Mutations in a minibinder designed against SH3 domain-binding glutamic acid-rich-like protein 1

The target is SH3 domain-binding glutamic acid-rich-like protein 1.

Target sequence: MGPSLPSHPGHAPFSGRLRPLLAPSHAHPPQSLHQPPRMGIKVYIASSSCSTAMKKQQQDVLGFLEANKIEFEEIDIAANEENRKWMRENVPKESRPATGNPLPPRIFNDSRYLGDYEAFFEARENNAVYAFLGLTAPPGSKEAEALAKQQA

Starting binder sequence: SAERERELRKLRISLREEEQGYVTLQRQMAAALRASSSEAGRAKIRTDYNNRLDFKADLMRGYRKEIALLQ

A model of the two together, with the target as the first chain:
């Protein structure tokens, strides 16, 4: 154990992080830093919806991402007309309802549409949420284990 | 069919929840406007609440259309 301050000034708290991703030739950091490349995961939600079904679906998506430490941005459409318009225009035509406007939650990677709650739920049922998000499943996760079984 | 009736029930519940929420938001906006001490604050309250009310109106319109199609 070093002196109380040697690693403190501006230092990362943990030893495994000593290799930033500065050099393209590097392999990867400790715990593989099962951090996939930073992705622009965005979840469009309605923060003030009174619908019980919509609230539960949104919480199921957001709760899963938080529990798995997946980085994302929450985009509210209830109080923000610009966000609502963007979501309506960027959900693909085949994923829109026959009438009316698409309902949240809707999941994007940057501007690329990934799916709605049913797509997310199906991915979770199949241990394929990381694949659904375009991410690499962390080692030791259920998804990584399921993938390893398929390849074995 | 049983599937159609289940879907109608879900839509009607969602519609009723949004209708109730619409009225609740209107009341909350009125209370917030009465509690506001500045014109700038009231303008922001109107903008925020009207955006939320418009969103609920869109939801209700969509649910009503789907219900009409399935009936």
């Amino acid at each position: 154990m070093g002196p109380s301050l040697p690693s403190h000034p501006g230092h990362a708290p943990f030893s495994g992080r000593l290799r930033p991703l500065l050099a393209p030739s590097h392999a990867h950091p400790p715990q593989s830093l099962h951090q996939p490349p930073r992705m622009g995961i965005k979840v469009y939600i309605a923060s003030s919806s009174c619908s019980t079904a919509m609230k539960k679906q949104q919480q199921d998506v957001l709760g899963f991402l938080e529990a798995n430490k997946i980085e994302f941005e929450e985009i509210d459409i209830a109080a923000n007309e610009e966000n609502r318009k963007w979501m309506r225009e960027n959900v693909p035509k085949e994923s829109r309802p026959a009438t009316g406007n698409p309902l949240p939650p809707r999941i994007f990677n940057d501007s690329r549409y990934l799916g709605d709650y049913e797509a997310f739920f199906e991915a979770r049922e199949n241990n394929a949420v990381y694949a659904f998000l375009g991410l690499t499943a962390p080692p030791g996760s259920k998804e990584a284990e399921a993938l390893a079984k398929q390849q074995a | 069919s049983a599937e159609r009736e289940r879907e109608l029930r879900k839509l009607r519940i969602s519609l009723r929840e949004e209708e109730q929420g619409y009225v609740t938001l209107q009341r909350q906006m009125a209370a917030a406007l009465r509690a506001s001490s500045s014109e700038a604050g009231r303008a922001k309250i109107r903008t925020d609440y009207n955006n939320r009310l418009d969103f609920k109106a869109d939801l209700m319109r969509g649910y009503r259309k789907e219900i009409a199609l399935l009936q």

Every structure and every effect on binding described here is predicted by computation, and none is measured.

The first mutant carries M29F and K56V, and it scores above the starting design. Binder position 29, in helix 1, has no persistent contact with the target as either methionine or phenylalanine. In helix 2, K56 only grazes target S49 and C50, and the shorter, uncharged valine gives up even that. These contacts do not explain the gain. The mutant becomes the template, the best design so far, on which further mutations are made.

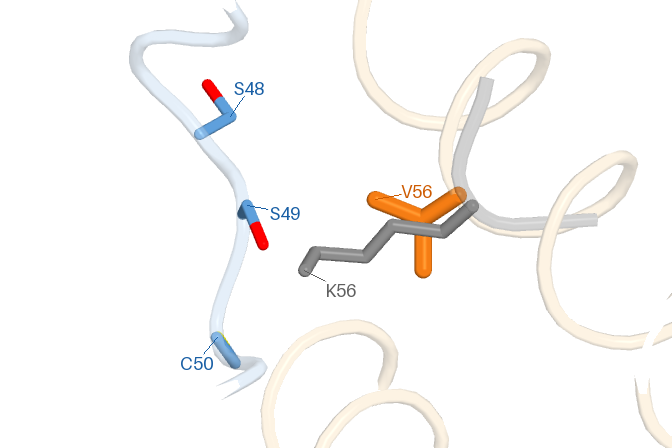
K56V near target S48, S49 and C50, with the old side chain in gray, the new one in orange and target residues in blue. In every panel, a dashed line is a polar contact in that particular model; the text counts only contacts that most of the models share.

With R52H and E66R, both in helix 2, predicted binding is weaker than for the template. Binder R52 hydrogen-bonds to target S47 and S48 and lies against A79. Histidine keeps the S48 bond and rests on S48, A78 and A79, but loses S47, perhaps for lack of reach. Position 66 remains marginal near target T99, while binder K65 loses its packing there. Neither mutation is kept.

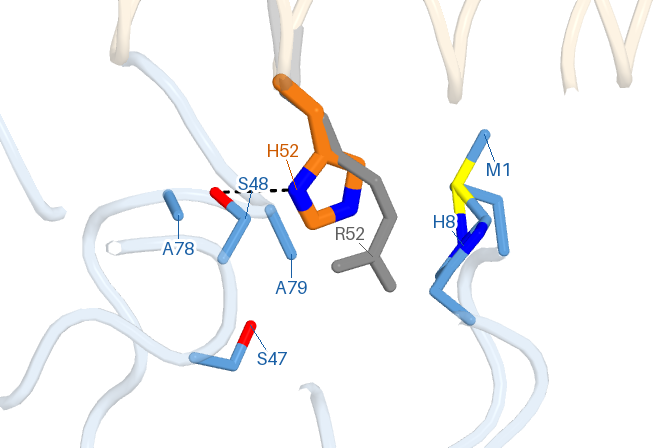
R52H among target S47, S48, A78 and A79, with the old binder superimposed on the new pose.

The charge reversals E18R and K65E make the binder far less likely to bind, by the model. In the template, E18 of helix 1 accepts a hydrogen bond from the backbone of target S51, a role arginine cannot fill, and K65 lies against target T99. The mutant has no reliable docked arrangement, so the responsible mutation cannot be identified.

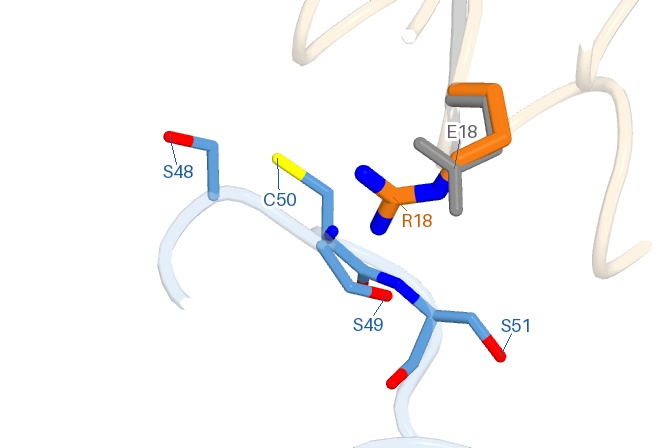
E18R beside target S48, S49, C50 and S51, with the mutant overlaid on the template's pose.

Q20R in helix 1 and A43E in helix 2 are together predicted to be tolerated, scoring about level with the template. Neither position engages the target before or after, which probably explains why the new charges matter little. Binder E18 and R52 pick up contacts along the target's S48 to C50 loop without a clear benefit, and the template is retained.

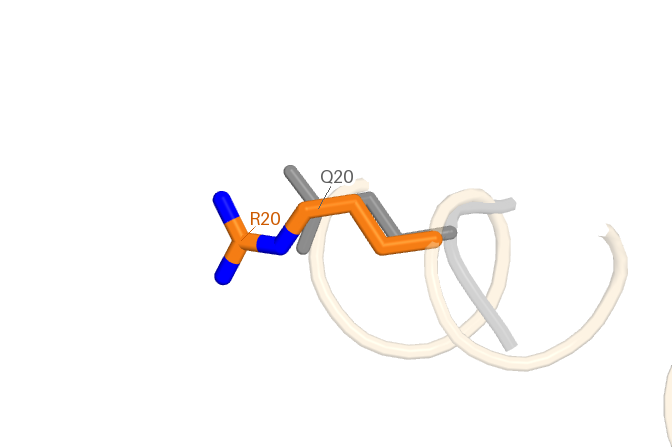
Q20R, with no target residue close enough to be drawn.

The mutant with E17W and F55Y scores far below the template. Binder E17, in helix 1, packs against target S51 and T52 and hydrogen-bonds to T52, including its backbone. Tryptophan forms neither bond and only brushes C50 and T52. In helix 2, tyrosine preserves the packing of F55 against target A46, I77, A78 and R84, although binder L59 parts from target M54. The lost glutamate bonds are the likelier cause, but a cost from the tyrosine hydroxyl cannot be excluded.

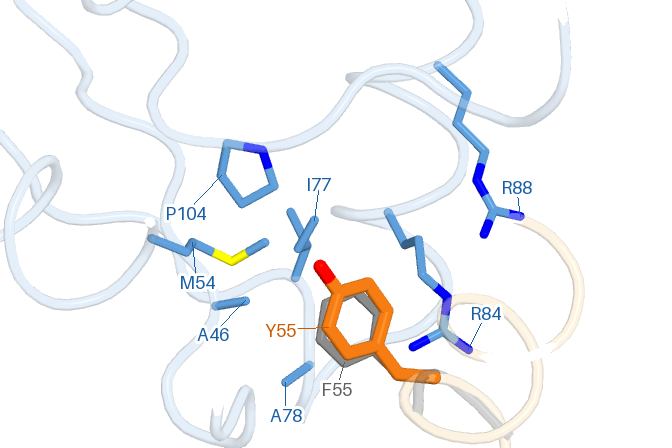
F55Y among target A46, M54, I77, A78, R84, R88 and P104.

Combining E18K with F55Q is predicted to be severely damaging. Lysine cannot accept the bond that binder E18 takes from the target S51 backbone, and glutamine puts a polar amide where a phenyl ring covers the largely nonpolar patch around target I77. Either could be costly, but no trustworthy complex emerges to distinguish them.

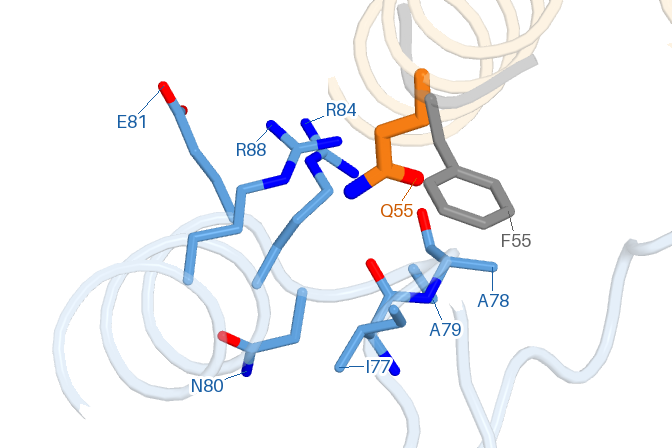
F55Q near target I77, A78, E81 and R84, with the mutant placed on the template's pose.

R52Q and L59I together weaken predicted binding. Like histidine, glutamine at binder position 52 keeps the bond to target S48 and loses that to S47; it also packs on A78 and A79 and makes a main-chain bond with A78. In helix 2, the branched I59 touches target L103 in place of M54, and binder E17 no longer packs against target T52. The shared loss of S47 hints that arginine's long side chain is useful here. The template stays unchanged.

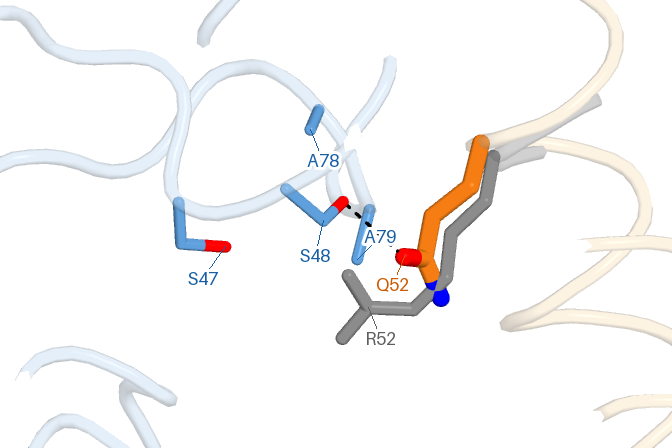
R52Q beside target S47, S48, A78 and A79.

The mutant carrying E18W and L59S is more likely to bind than the template, by the model. At binder position 18, the hydrogen bond to target S51 gives way to an indole ring spread over C50, S51 and M54. The small S59 leaves M54 and only skims target L103, so tryptophan may be taking over the nonpolar surface that leucine vacates.

Elsewhere, binder F55 gains target L103, binder E66 bonds to target T99, and binder R52 adds a main-chain bond with target A78, while binder E17 loses its packing on target T52. The mutations are not tested separately, and both enter the new template.

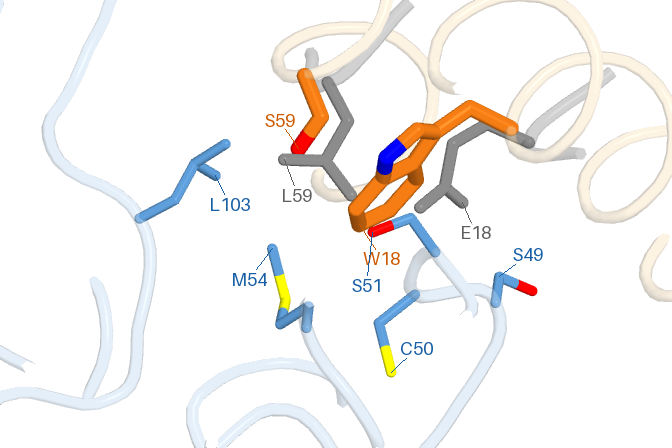
E18W and L59S with target S49, C50, S51, M54 and L103.

Predicted binding is much weaker with E17S and G21W, both in helix 1. The binder docks differently, with S17 bonding to target S51 and touching L103, and the bonds from E17 to T52 gone. Whereas G21 makes no lasting contact, W21 lies on target A46, S49, M54, I77, A78 and P104, much of it the surface that binder F55 covers in the template. The new ring may be competing for that patch, and its broad contact does not make a better design.

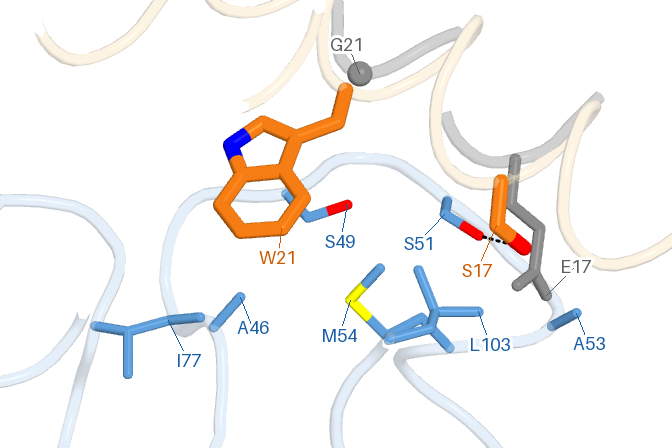
G21W and E17S near target A46, S51, M54, I77 and L103, with the old binder superimposed on the new pose.

R52T with F55M scores far below the template, and the model cannot place the binder with confidence. Threonine is probably too short to reproduce the bonds from binder R52 to target S47 and S48. Methionine is hydrophobic but lacks the flat, rigid face that F55 presents to target A46, I77, A78, R84 and L103. Their separate costs are unknown.

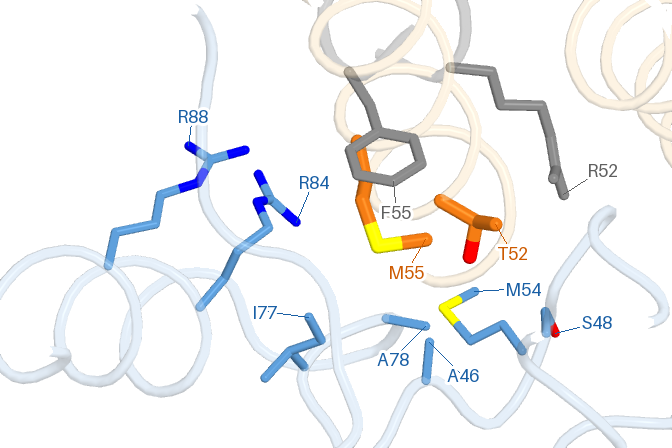
F55M and R52T near target A46, S48, I77, A78 and R84.

Pairing N51P with F55M is predicted to be highly damaging, and the binding mode is unresolved. Binder N51 packs against target A79 and bonds to its backbone, while its own backbone bonds to target R84. Proline removes the side-chain amide and may distort helix 2. Methionine at position 55 is common to this mutant and the previous one, but each also alters another contact residue.

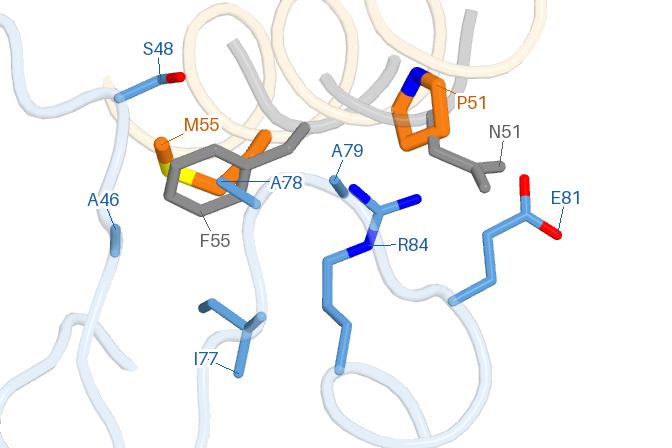
F55M and N51P near target A46, I77, A78, A79 and R84.

With W18Q and R52Q, the model finds binding much less likely. Binder Q18 bonds to the backbone of target S49 and S51 and still touches C50 and S51, but not M54. Q52 exchanges target S47 for S49. Binder F55 moves off target L103 toward S49, M54 and P104, and binder E66 loses target T99. The new polar contacts apparently do not make up for the loss of the indole and the arginine.

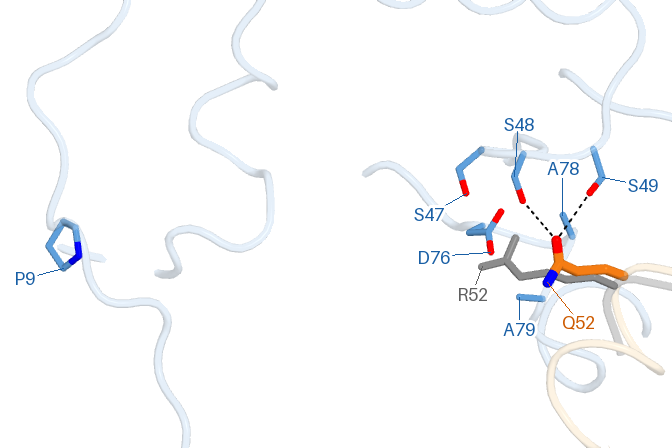
R52Q among target S47, S48, S49, D76, A78 and A79.

W18Y and K65T give a mutant that scores far below the template. Tyrosine at binder position 18 covers target C50 and S51 but misses M54, suggesting that an aromatic ring alone is insufficient. T65 still touches target T99, yet binder E66 and L69 both lose that residue, and binder F55 loses target L103. Either mutation could underlie these wider changes.

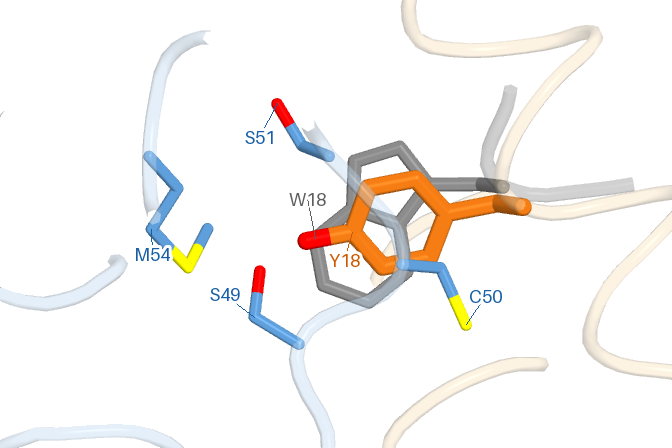
W18Y beside target S49, C50, S51 and M54.

Predicted binding is far weaker for W18E combined with D48Q. The restored binder E18 bonds to target S49 and the C50 backbone and packs on C50, leaving M54. In helix 2, Q48 loses only the faint contact of D48 with target A79. Binder R52 gives up target S47, S48 and A79, and gains by binder S14, E17 and F55 do not appear to compensate. Since position 48 is peripheral, the result points to W18 as important when position 59 is serine, though it does not isolate it.

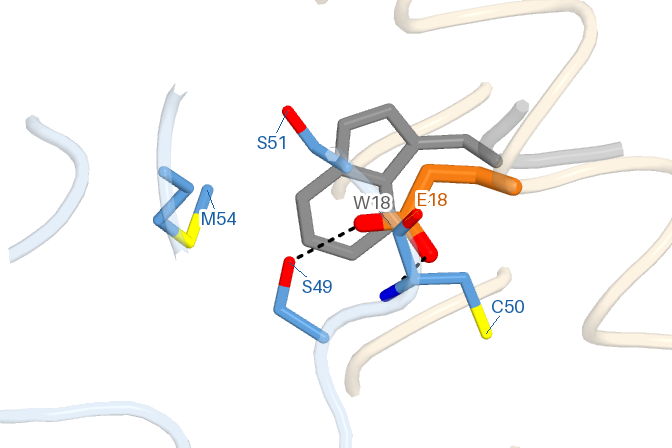
W18E beside target S49, C50, S51 and M54.

The aromatic mutations E17Y and L69F are together predicted to be very damaging. Tyrosine replaces the binder carboxylate that bonds to target T52, and phenylalanine enlarges a helix 2 residue resting on target T99. Lost bonds or crowding could be responsible, but the docking is too uncertain to show new contacts.

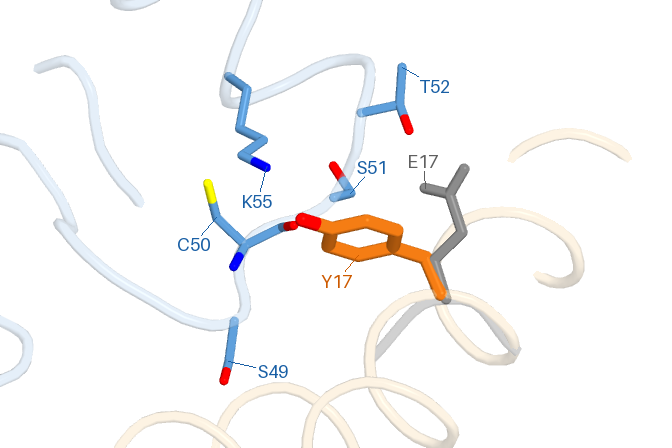
E17Y near target C50, S51, T52 and K55, with the mutant overlaid on the template's pose.

E17Q with N51D leaves the binder far less likely to bind, by the model, and without a dependable pose. Both mutations preserve shape while changing charge. Neutral glutamine should be a weaker hydrogen-bond acceptor for target T52, and aspartate cannot donate a bond to the target A79 backbone as asparagine can. Shape alone therefore seems insufficient at one or both binder positions.

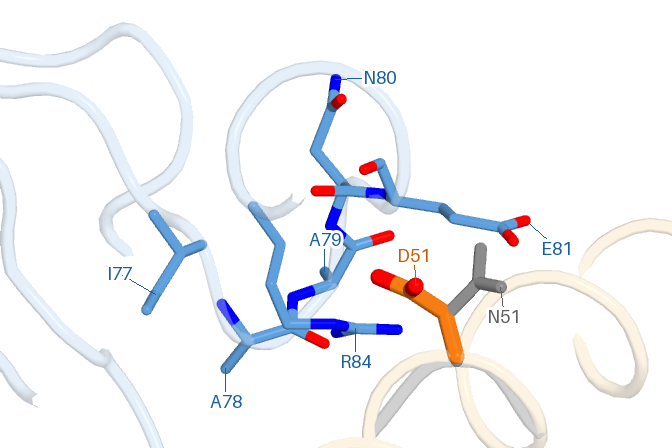
N51D near target A79, N80, E81 and R84, with the mutant placed on the template's pose.

The combination of R52Q and F55I scores far below the template and yields no credible complex. Glutamine at binder position 52 misses target S47 in both earlier mutants that carry it. Isoleucine is nonpolar, but shorter than phenylalanine and branched near the backbone, so it may not span the target patch from A46 to L103.

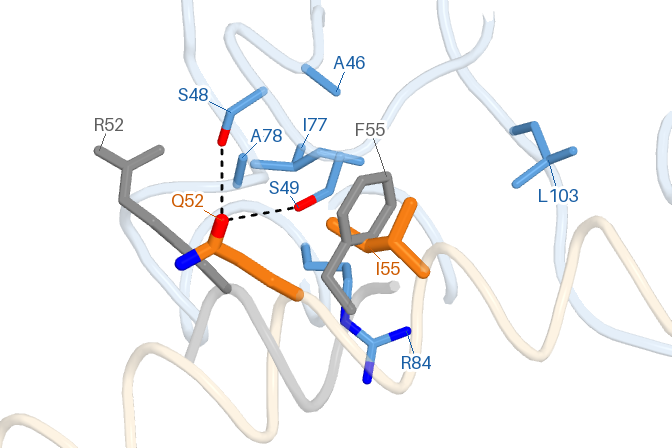
F55I and R52Q near target A46, S48, I77, A78, R84 and L103.

With N51A and F55W, predicted binding is weaker, though the drop is smaller than for the other mutants at position 55. Binder A51 retains the packing on target A79 and the main-chain bond to R84, but loses the bond to the A79 backbone. W55 keeps all the partners of phenylalanine and adds target P104 and a bond to the S48 backbone. The patch thus seems able to hold a larger ring, and the cost may lie in the lost asparagine or a less suitable fit. Neither mutation is adopted.

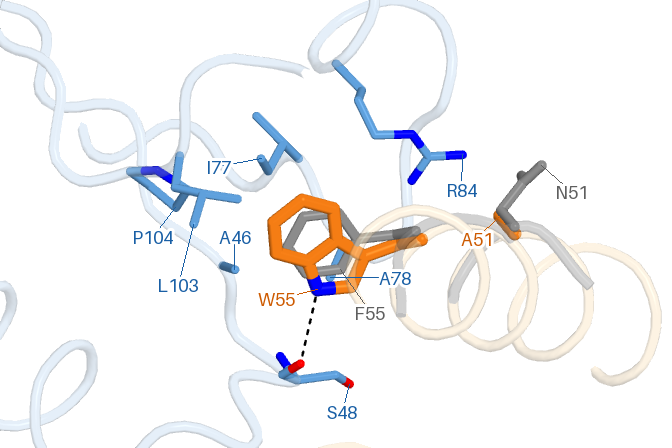
F55W and N51A with target A46, S48, I77, A78, R84, L103 and P104.

The best design overall is the template carrying E18W, M29F, K56V and L59S. It scores far above the starting design, and its interface is modelled with confidence.

Final binder sequence: SAERERELRKLRISLREWEQGYVTLQRQFAAALRASSSEAGRAKIRTDYNNRLDFVADSMRGYRKEIALLQ

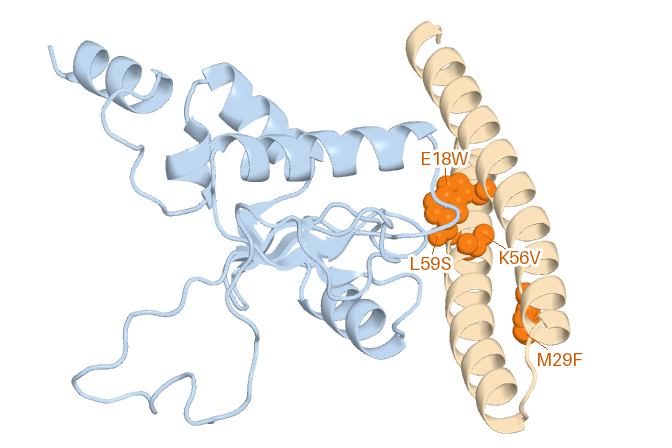
The whole final complex, with the target in pale blue, the binder in pale orange and side chains that differ from the start as orange spheres.

For this target, the predictions favor two aromatic anchors on the binder: tryptophan at position 18 over target C50, S51 and M54, accompanied by serine at 59, and phenylalanine at 55 on target A46, I77, A78, R84 and L103. Around them, they favor glutamate at 17 to bond with target T52, asparagine at 51 for the target A79 backbone, and a long arginine at 52 that reaches both target S47 and S48. The modelled interface also includes binder D58, which forms a salt bridge with target R88 and bonds to N101, binder Y63 on target L103, and binder K65, E66 and L69 around target T99. D58 and Y63 remain untested.

Because the mutations come in pairs, preferences at single positions are inferences. The predictions disfavor replacing E17 or N51, shortening R52, exchanging W18 for a smaller or charged residue, removing the ring at 55, and adding bulk at 21 that may compete for the same target patch.